# A nanobody against the loops of an IS200/IS605 transposase

A tryptophan in a surface loop marked this site on the IS200/IS605 family transposase from Bradymonas sediminis. A tyrosine and an arginine shared its loop, and a second loop contributed a histidine and a phenylalanine. All structures and outcomes described here were computed, and none was confirmed by experiment.

Target sequence: MSFTRLRYHIVFATKYRARWISPAVEEVLYPVLGKVINDIGGQSIRINGVEDHVHLVCALPPSLCIDDSIRAMKSQSTCAIRRHFEHLSFFKWQRGFGCFTLNPVDMRGILAYVENQKQHHRRRDELQAMWERVEAR

Starting nanobody: QVQLVESGGGLVQAGGSLRLSCAASGSISEFNLMGWYRQAPGKQRELVAAIISNGIIEYADSVKGRFTLSRDNAKNTVYLQMNSLKPEDTAVYYCNVYSRDVYWGQGTQVTVSS

The two are predicted to dock like this:
């Protein structure tokens, strides 16, 4: 039996950075993302976001490919959003994601950061800088 | 509160043209999406064309090259120029504006006869 503590901060955005994620969309989106994470064998720890992107904190087992895990999150949430919202029947996520490993000593700080996303990302410059770094990689 | 006024529908022969307009009353300082959807009898409502806040326009594959979406920001109005109309384009066309809330027009009938 292996002991692993593989925790990640994951970020991905709507196609075009479009502001499609209203409070009504969140009520469908966030539970679906949590369920997908749990269904693939991970543990959903925190989910929050703003109108054009989401932040997830989760644990994933060592057997999972990060790409495949995030693809499942995107695919299933896209289906759910398109099914529930007629005006978003063409909803898509942007290609790419941010995925950062988390040091156990940083967990309290990153969870607080994620919980306060709607206040933090009212400063658009920070979001743009983050996506520029993601796309440059 | 936003109200949508649609106009321009009607009966037209195949190969003809129509121009739909949708005027949004009230103040729309920020919008996420403006555009047109359609619903034929017995079918689900489907995208026709929509403009997103960043200026990108999405078209359904079935209308690319024939329909053109445009917007007049000064009048909060979106237009759908429909050329080379086919009987398959027959449907009720609905204007949609997505801002803080979702707004739908009442629908305007477009009928394309052969």
């Amino acid at each position: 039996m292996s002991f692993t503590r593989l925790r990640y901060h994951i970020v991905f955005a709507t196609k075009y950075r479009a502001r499609w994620i209203s409070p009504a969309v969140e009520e469908v989106l966030y539970p679906v993302l949590g369920k997908v994470i749990n269904d693939i064998g991970g543990q959903s720890i925190r989910i929050n976001g703003v109108e054009d992107h989401v932040h997830l904190v989760c644990a994933l087992p060592p057997s999972l490919c990060i790409d495949d895990s995030i693809r499942a999150m995107k695919s299933q949430s896209t289906c759910a959003i398109r099914r529930h919202f007629e005006h978003l029947s063409f909803f898509k996520w942007q290609r790419g994601f941010g995925c950062f490993t988390l040091n156990p000593v940083d967990m309290r700080g990153i969870l607080a950061y994620v919980e306060n996303q709607k206040q933090h990302h009212r400063r658009r410059d920070e979001l743009q800088a983050m996506w520029e770094r993601v796309e440059a990689r | 509160q936003v109200q949508l006024v649609e106009s321009g529908g009607g009966l037209v022969q195949a190969g003809g043209s129509l121009r739909l307009s949708c005027a949004a009353s009230g103040s729309i300082s920020e919008f996420n999406l403006m555009g047109w959807y359609r619903q034929a009898p017995g079918k689900q409502r489907e995208l026709v064309a929509a403009i997103i806040s960043n200026g990108i326009i999405e078209y359904a594959d079935s209308v690319k090259g024939r329909f053109t979406l445009s917007r007049d920001n000064a009048k909060n109005t979106v237009y759908l120029q429909m050329n080379s109309l086919k009987p398959e384009d027959t449907a009720v066309y609905y204007c949609n504006v997505y801002s803080r809330d979702v707004y739908w027009g009442q629908g305007t009938q477009v009928t394309v006869s052969s």

Residues are numbered sequentially along each chain, without an antibody numbering scheme. In the starting model, the binder's CDR1 met target R19 and F90, CDR2 covered Y16 and one side of the tryptophan, W20, and CDR3 reached from W20 to H87. The binder's framework also took part, with Y37, R45, L47 and W104 gathered around target E86, H87 and F90. Each variant was made from, and compared with, the best design so far, called the working design.

## Around target W20, R19 and Y16

Computed against the starting design, I52W was strongly negative for binding. The binder's I52, in CDR2, had rested against target Y16 and W20, and with tryptophan there the complex could not be placed reliably. A plausible inference is that the space beside these aromatic rings suited a compact aliphatic side chain and could not take an indole.

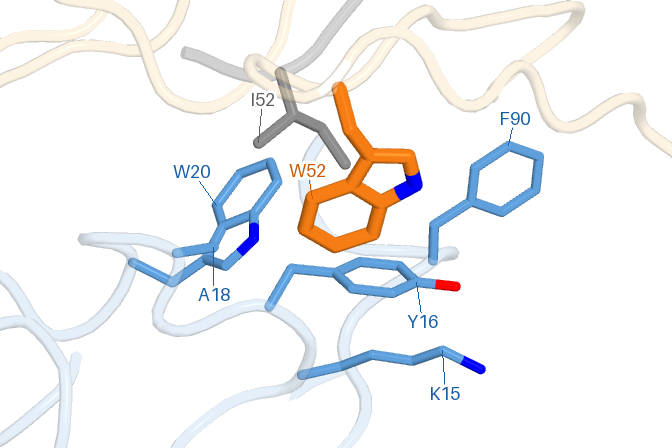
I52W is shown with the old side chain in gray, the new one in orange and target residues, including Y16, W20 and F90, in blue. Throughout, dashed lines are the polar contacts of just the one model drawn; the discussion ignores those that don't recur across predictions.

As far as predicted binding went, Y98K was severely detrimental. The binder's Y98, in CDR3, had spanned both target loops, touching W20, H87 and L88 while hydrogen bonding to S22 and the backbone of W20. The lysine variant yielded no trustworthy binding mode, probably because a flexible, charged chain could replace neither the broad ring nor the hydroxyl it held in position.

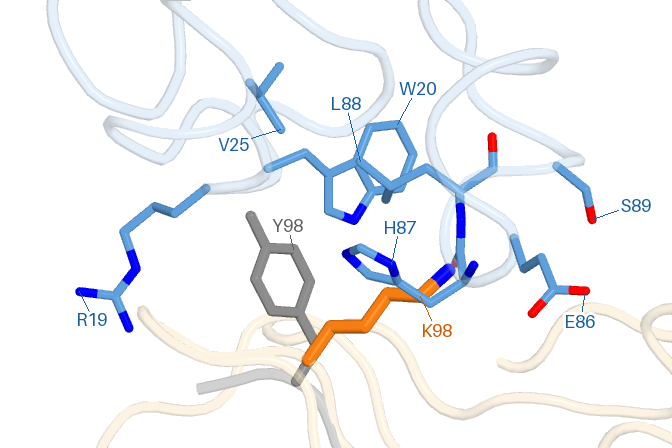
Y98K is laid onto the earlier design's pose, among target residues including W20, H87 and L88.

With N32Q, the binder was expected to bind less tightly. Its N32, in CDR1, had lain against target R19 and hydrogen bonded to that residue's backbone. Glutamine kept the packing but lost the bond, which suggested that the extra methylene moved the amide out of register without gaining anything in return.

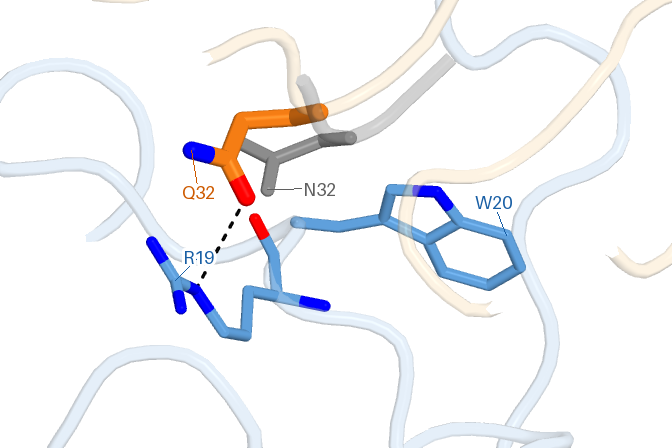
N32Q is shown beside target R19 and W20.

In the computed comparison, I56V was essentially flat for binding. Valine at this CDR2 position touched target Y16 as isoleucine had, and the binder's A50 picked up a contact with target F90. The extra carbon of isoleucine seemed to matter little. The mutation was not kept, and the starting sequence remained the working design.

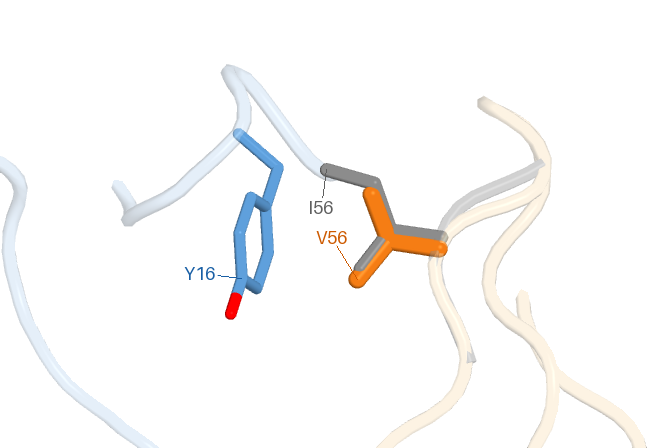
I56V is shown next to target Y16.

## The H87 face and the aromatic patch

For predicted binding to the target, N96R was highly detrimental. The binder's N96, in CDR3, had only grazed target H87, yet arginine left the complex without a dependable pose. Losing so slight a contact would not explain the result. More likely, a long, charged side chain could not be accommodated there.

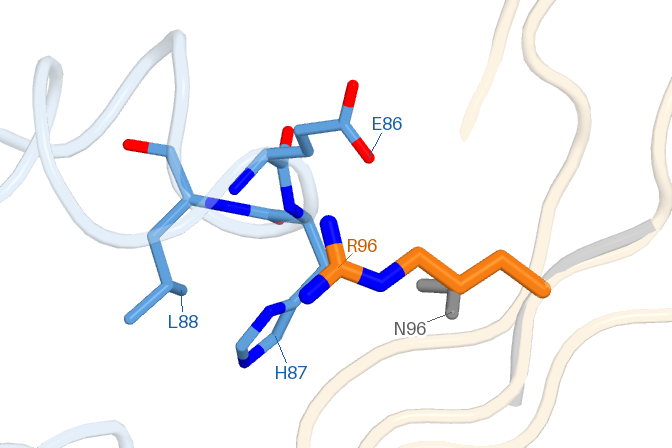
N96R is overlaid on the earlier design's pose, near target E86, H87 and L88.

With I52F, the binder was expected to bind far less tightly. The packing of its isoleucine against target Y16 and W20 gave way to an uncertain arrangement of the two chains. Phenylalanine, like tryptophan, is hydrophobic, so size and shape were the likelier problem.

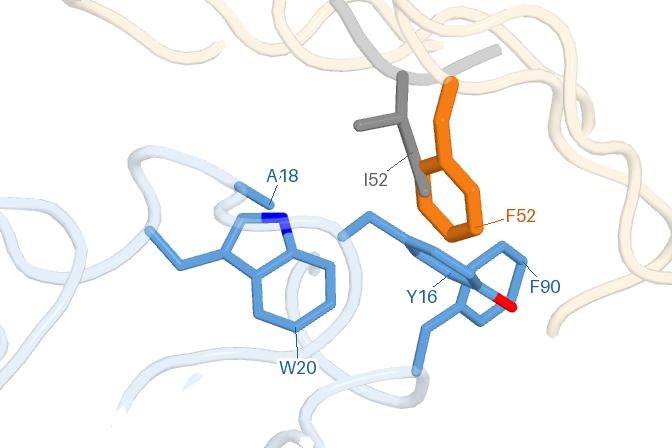
I52F is shown with target Y16, A18, W20 and F90.

Computed against the working design, V102S was positive for binding, and it was carried forward. Serine at this CDR3 position stayed against target H87, as valine had. Elsewhere, binder R100 gained a contact with target P23, while binder R45 lost its salt bridge to target E86. A small polar group may have suited the histidine better than a branched hydrophobic one, although these mixed changes did not settle the cause.

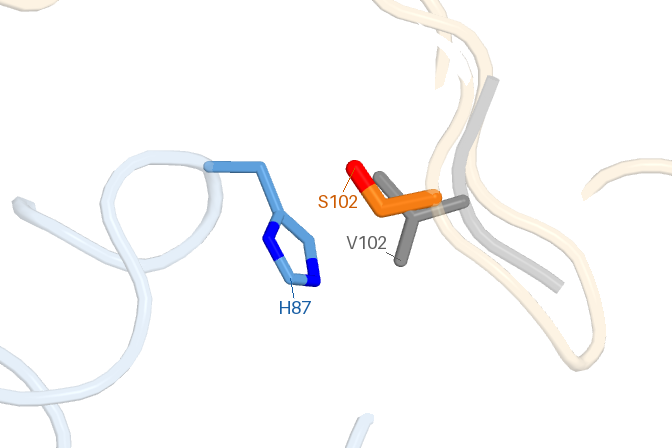
V102S is shown beside target H87.

## CDR2 along the Y16 to R19 loop

As far as modelled binding went, I52F was strongly detrimental when repeated on the design carrying S102. Binder I52 had still been lying against target Y16 and W20, and phenylalanine again produced no credible pose. The change in CDR3 had apparently done nothing to make room for a ring in CDR2.

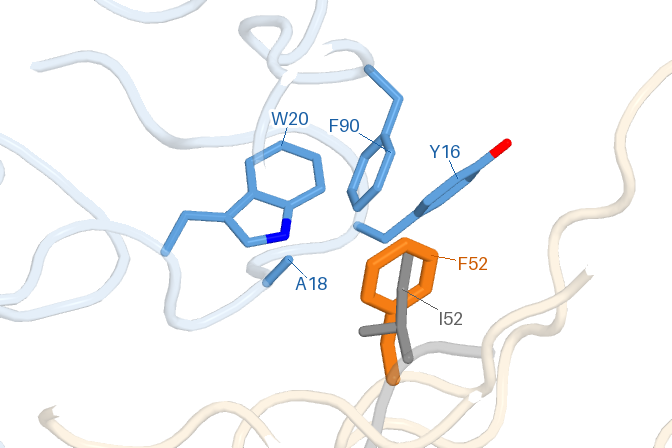
I52F, in the design carrying S102, is shown with target Y16, A18, W20 and F90.

With S53Q, the binder was expected to bind more tightly, and the mutation joined V102S in the working design. Serine at this CDR2 position had scarcely reached target R19. Glutamine packed against target A18 and R19 and hydrogen bonded to the backbones of R17 and R19. New contacts also appeared from binder I52, N96 and Y98 to target A18, H87 and S22, respectively. Loops often leave backbone polar groups available, and the longer side chain probably brought an amide within their reach.

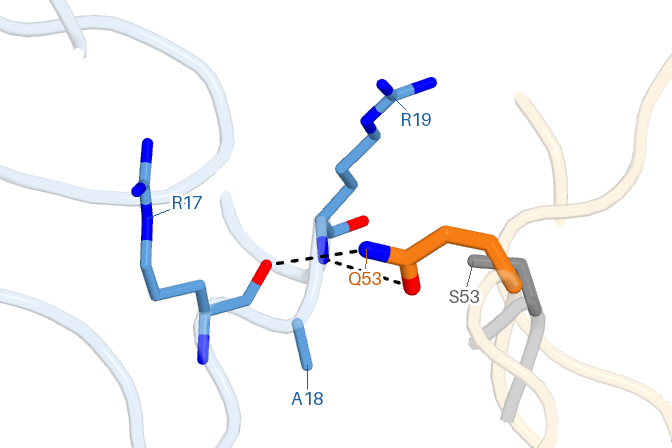
S53Q is shown alongside target R17, A18 and R19.

Computed against this new working design, N54I was negative for binding. The binder's N54, in CDR2, had hydrogen bonded to the backbone of target Y16, whereas isoleucine made no lasting contact. Its neighbour Q53 traded its bonds to target R17 and R19 for one to the Y16 backbone and came away from A18. A new contact between binder I52 and target F90 did not compensate. The asparagine therefore seemed both to grip the loop and to help orient Q53.

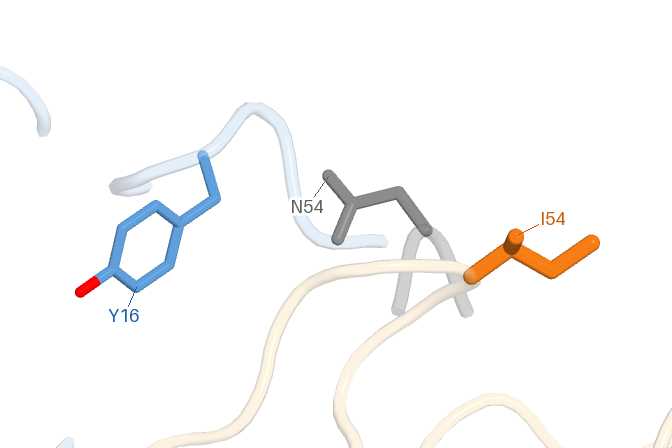
N54I is shown near target Y16.

## The H87 to F90 loop

Where predicted binding was concerned, L33F was severely detrimental. The binder's L33, in CDR1, had sat against target F90, and no reliable complex emerged with phenylalanine in its place. Aromatic rings can pack well together, but the space here probably could not hold something larger and more rigid than leucine.

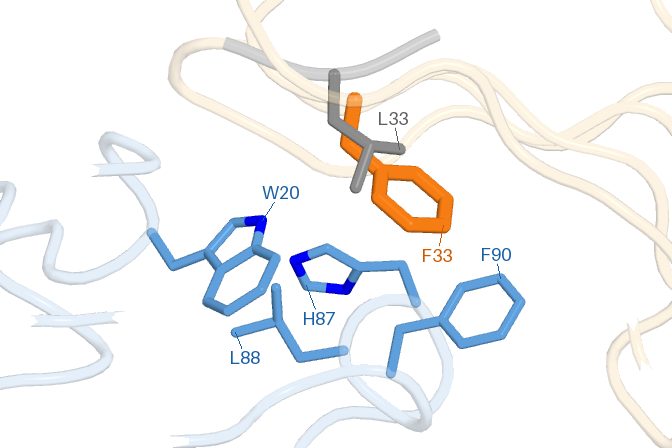
L33F is shown among target W20, H87, L88 and F90.

With S102T, the binder was expected to hold the target less tightly. In the working design as it then stood, binder S102 both touched target H87 and hydrogen bonded to it. Threonine retained only the packing, and binder N96 also lost touch with H87. Since threonine and valine both branch at the beta carbon, branching may have hindered a close fit to the histidine even when a hydroxyl was present.

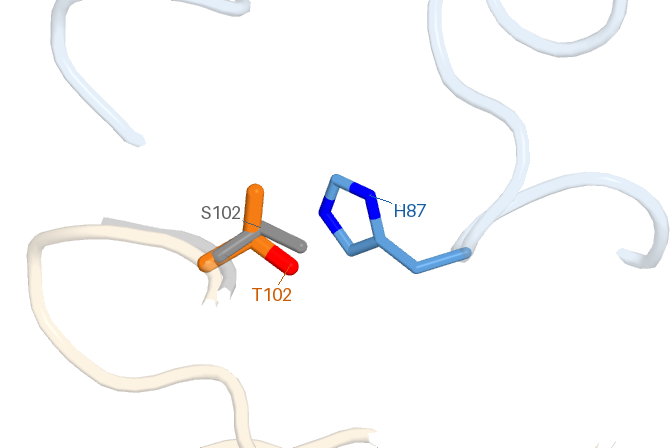
S102T is shown next to target H87.

In the computed comparison, L33Y was strongly negative for binding. The contact between binder L33 and target F90 again gave way to a complex too uncertain to interpret. Adding a hydroxyl did not rescue the ring, consistent with a limit on size or shape at this position.

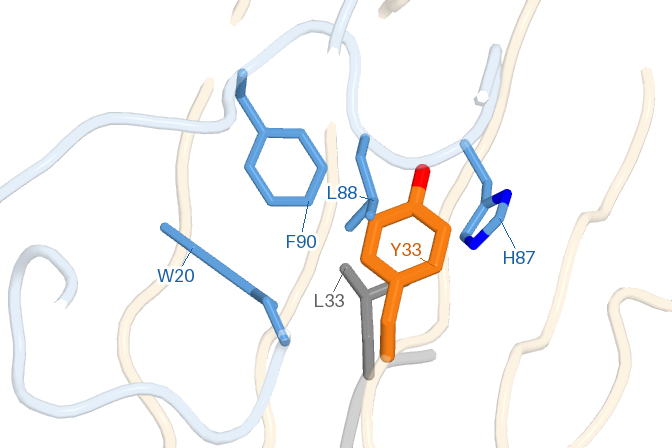
L33Y is shown with target W20, H87, L88 and F90.

## CDR1 beside R19 and CDR3 beside H87

As far as predicted binding went, N32W was beneficial, and it entered the working design. Tryptophan gave up the asparagine's hydrogen bond to the backbone of target R19 but spread across R19, W20, I21, S22 and E51. Binder R100 also formed a salt bridge with target E51, while binder Q53 lost its contact with target A18. Glutamine had forfeited the same hydrogen bond without adding contacts, so the broad surface of the indole was probably what repaid the loss.

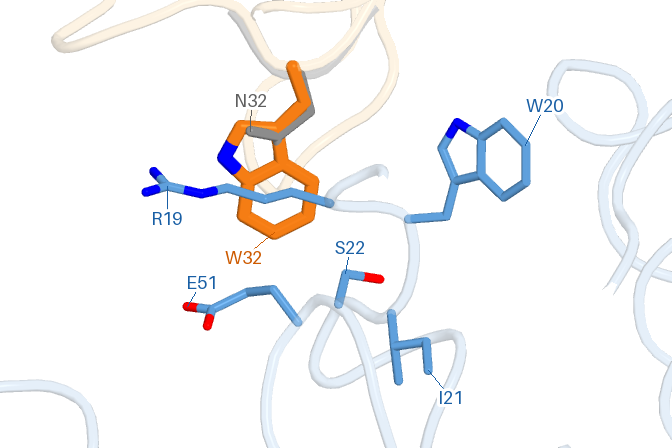
N32W is shown with target R19, W20, I21, S22 and E51.

With N96Q, the binder was expected to bind less tightly, so asparagine stayed. Binder N96 by then rested against target H87, and glutamine did too, although binder Q53 lost its packing on target R19. The local contacts did not explain the decline. Taken with N96R, it suggested that longer side chains fitted poorly here.

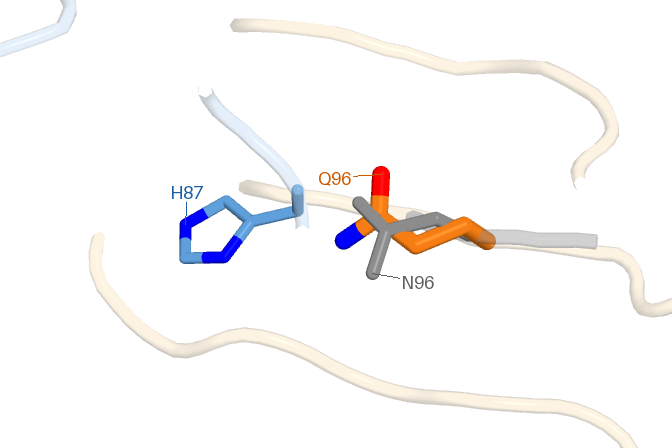
N96Q is shown beside target H87.

## The whole interface

The best design combined N32W/S53Q/V102S and was predicted to bind far better than the starting nanobody, with a confidently modelled interface.

Final sequence: QVQLVESGGGLVQAGGSLRLSCAASGSISEFWLMGWYRQAPGKQRELVAAIIQNGIIEYADSVKGRFTLSRDNAKNTVYLQMNSLKPEDTAVYYCNVYSRDSYWGQGTQVTVSS

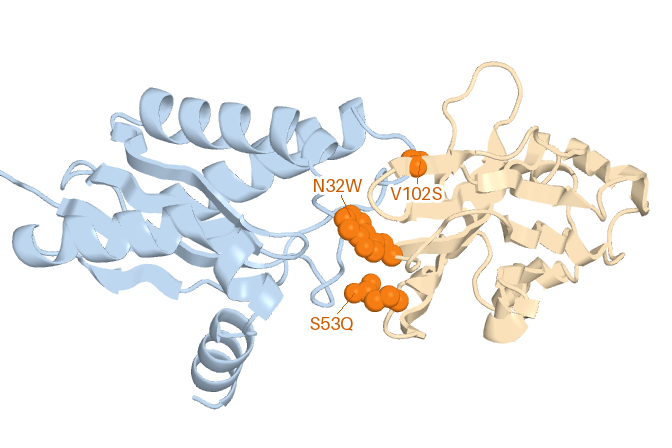
The whole final complex is shown with the target in pale blue, the binder in pale orange and the side chains of N32W/S53Q/V102S as orange spheres.

Some contacts varied between models. In the final complex, binder R45 again formed its salt bridge with target E86. Binder Q53 lay against target R19 without the backbone hydrogen bonds seen earlier, so those bonds remained a tentative explanation for its predicted benefit.

The predictions favored a binder that held both target loops through a closely fitted core. That meant a tyrosine at binder position 98 to bridge target W20 and H87, with aliphatic side chains, I52 and L33, against the target's aromatic rings. Framework residues Y37, R45, L47 and W104 supported this core, while binder E30 and R100 paired with target R19 and E51, and binder E58 hydrogen bonded to target Y16. None of these supporting positions was varied, so their importance went untested.

Around the core, the predictions favored a broad aromatic side chain at binder position 32, a glutamine at 53, short amides at 54 and 96, and a small, unbranched serine at 102. Position 56 accepted either isoleucine or valine. They disfavored aromatic rings at 33 and 52, lysine at 98, longer side chains at 96, beta branching at 102, and giving up a hydrogen bond to the target's backbone at 32 or 54 without gaining substantial packing in exchange.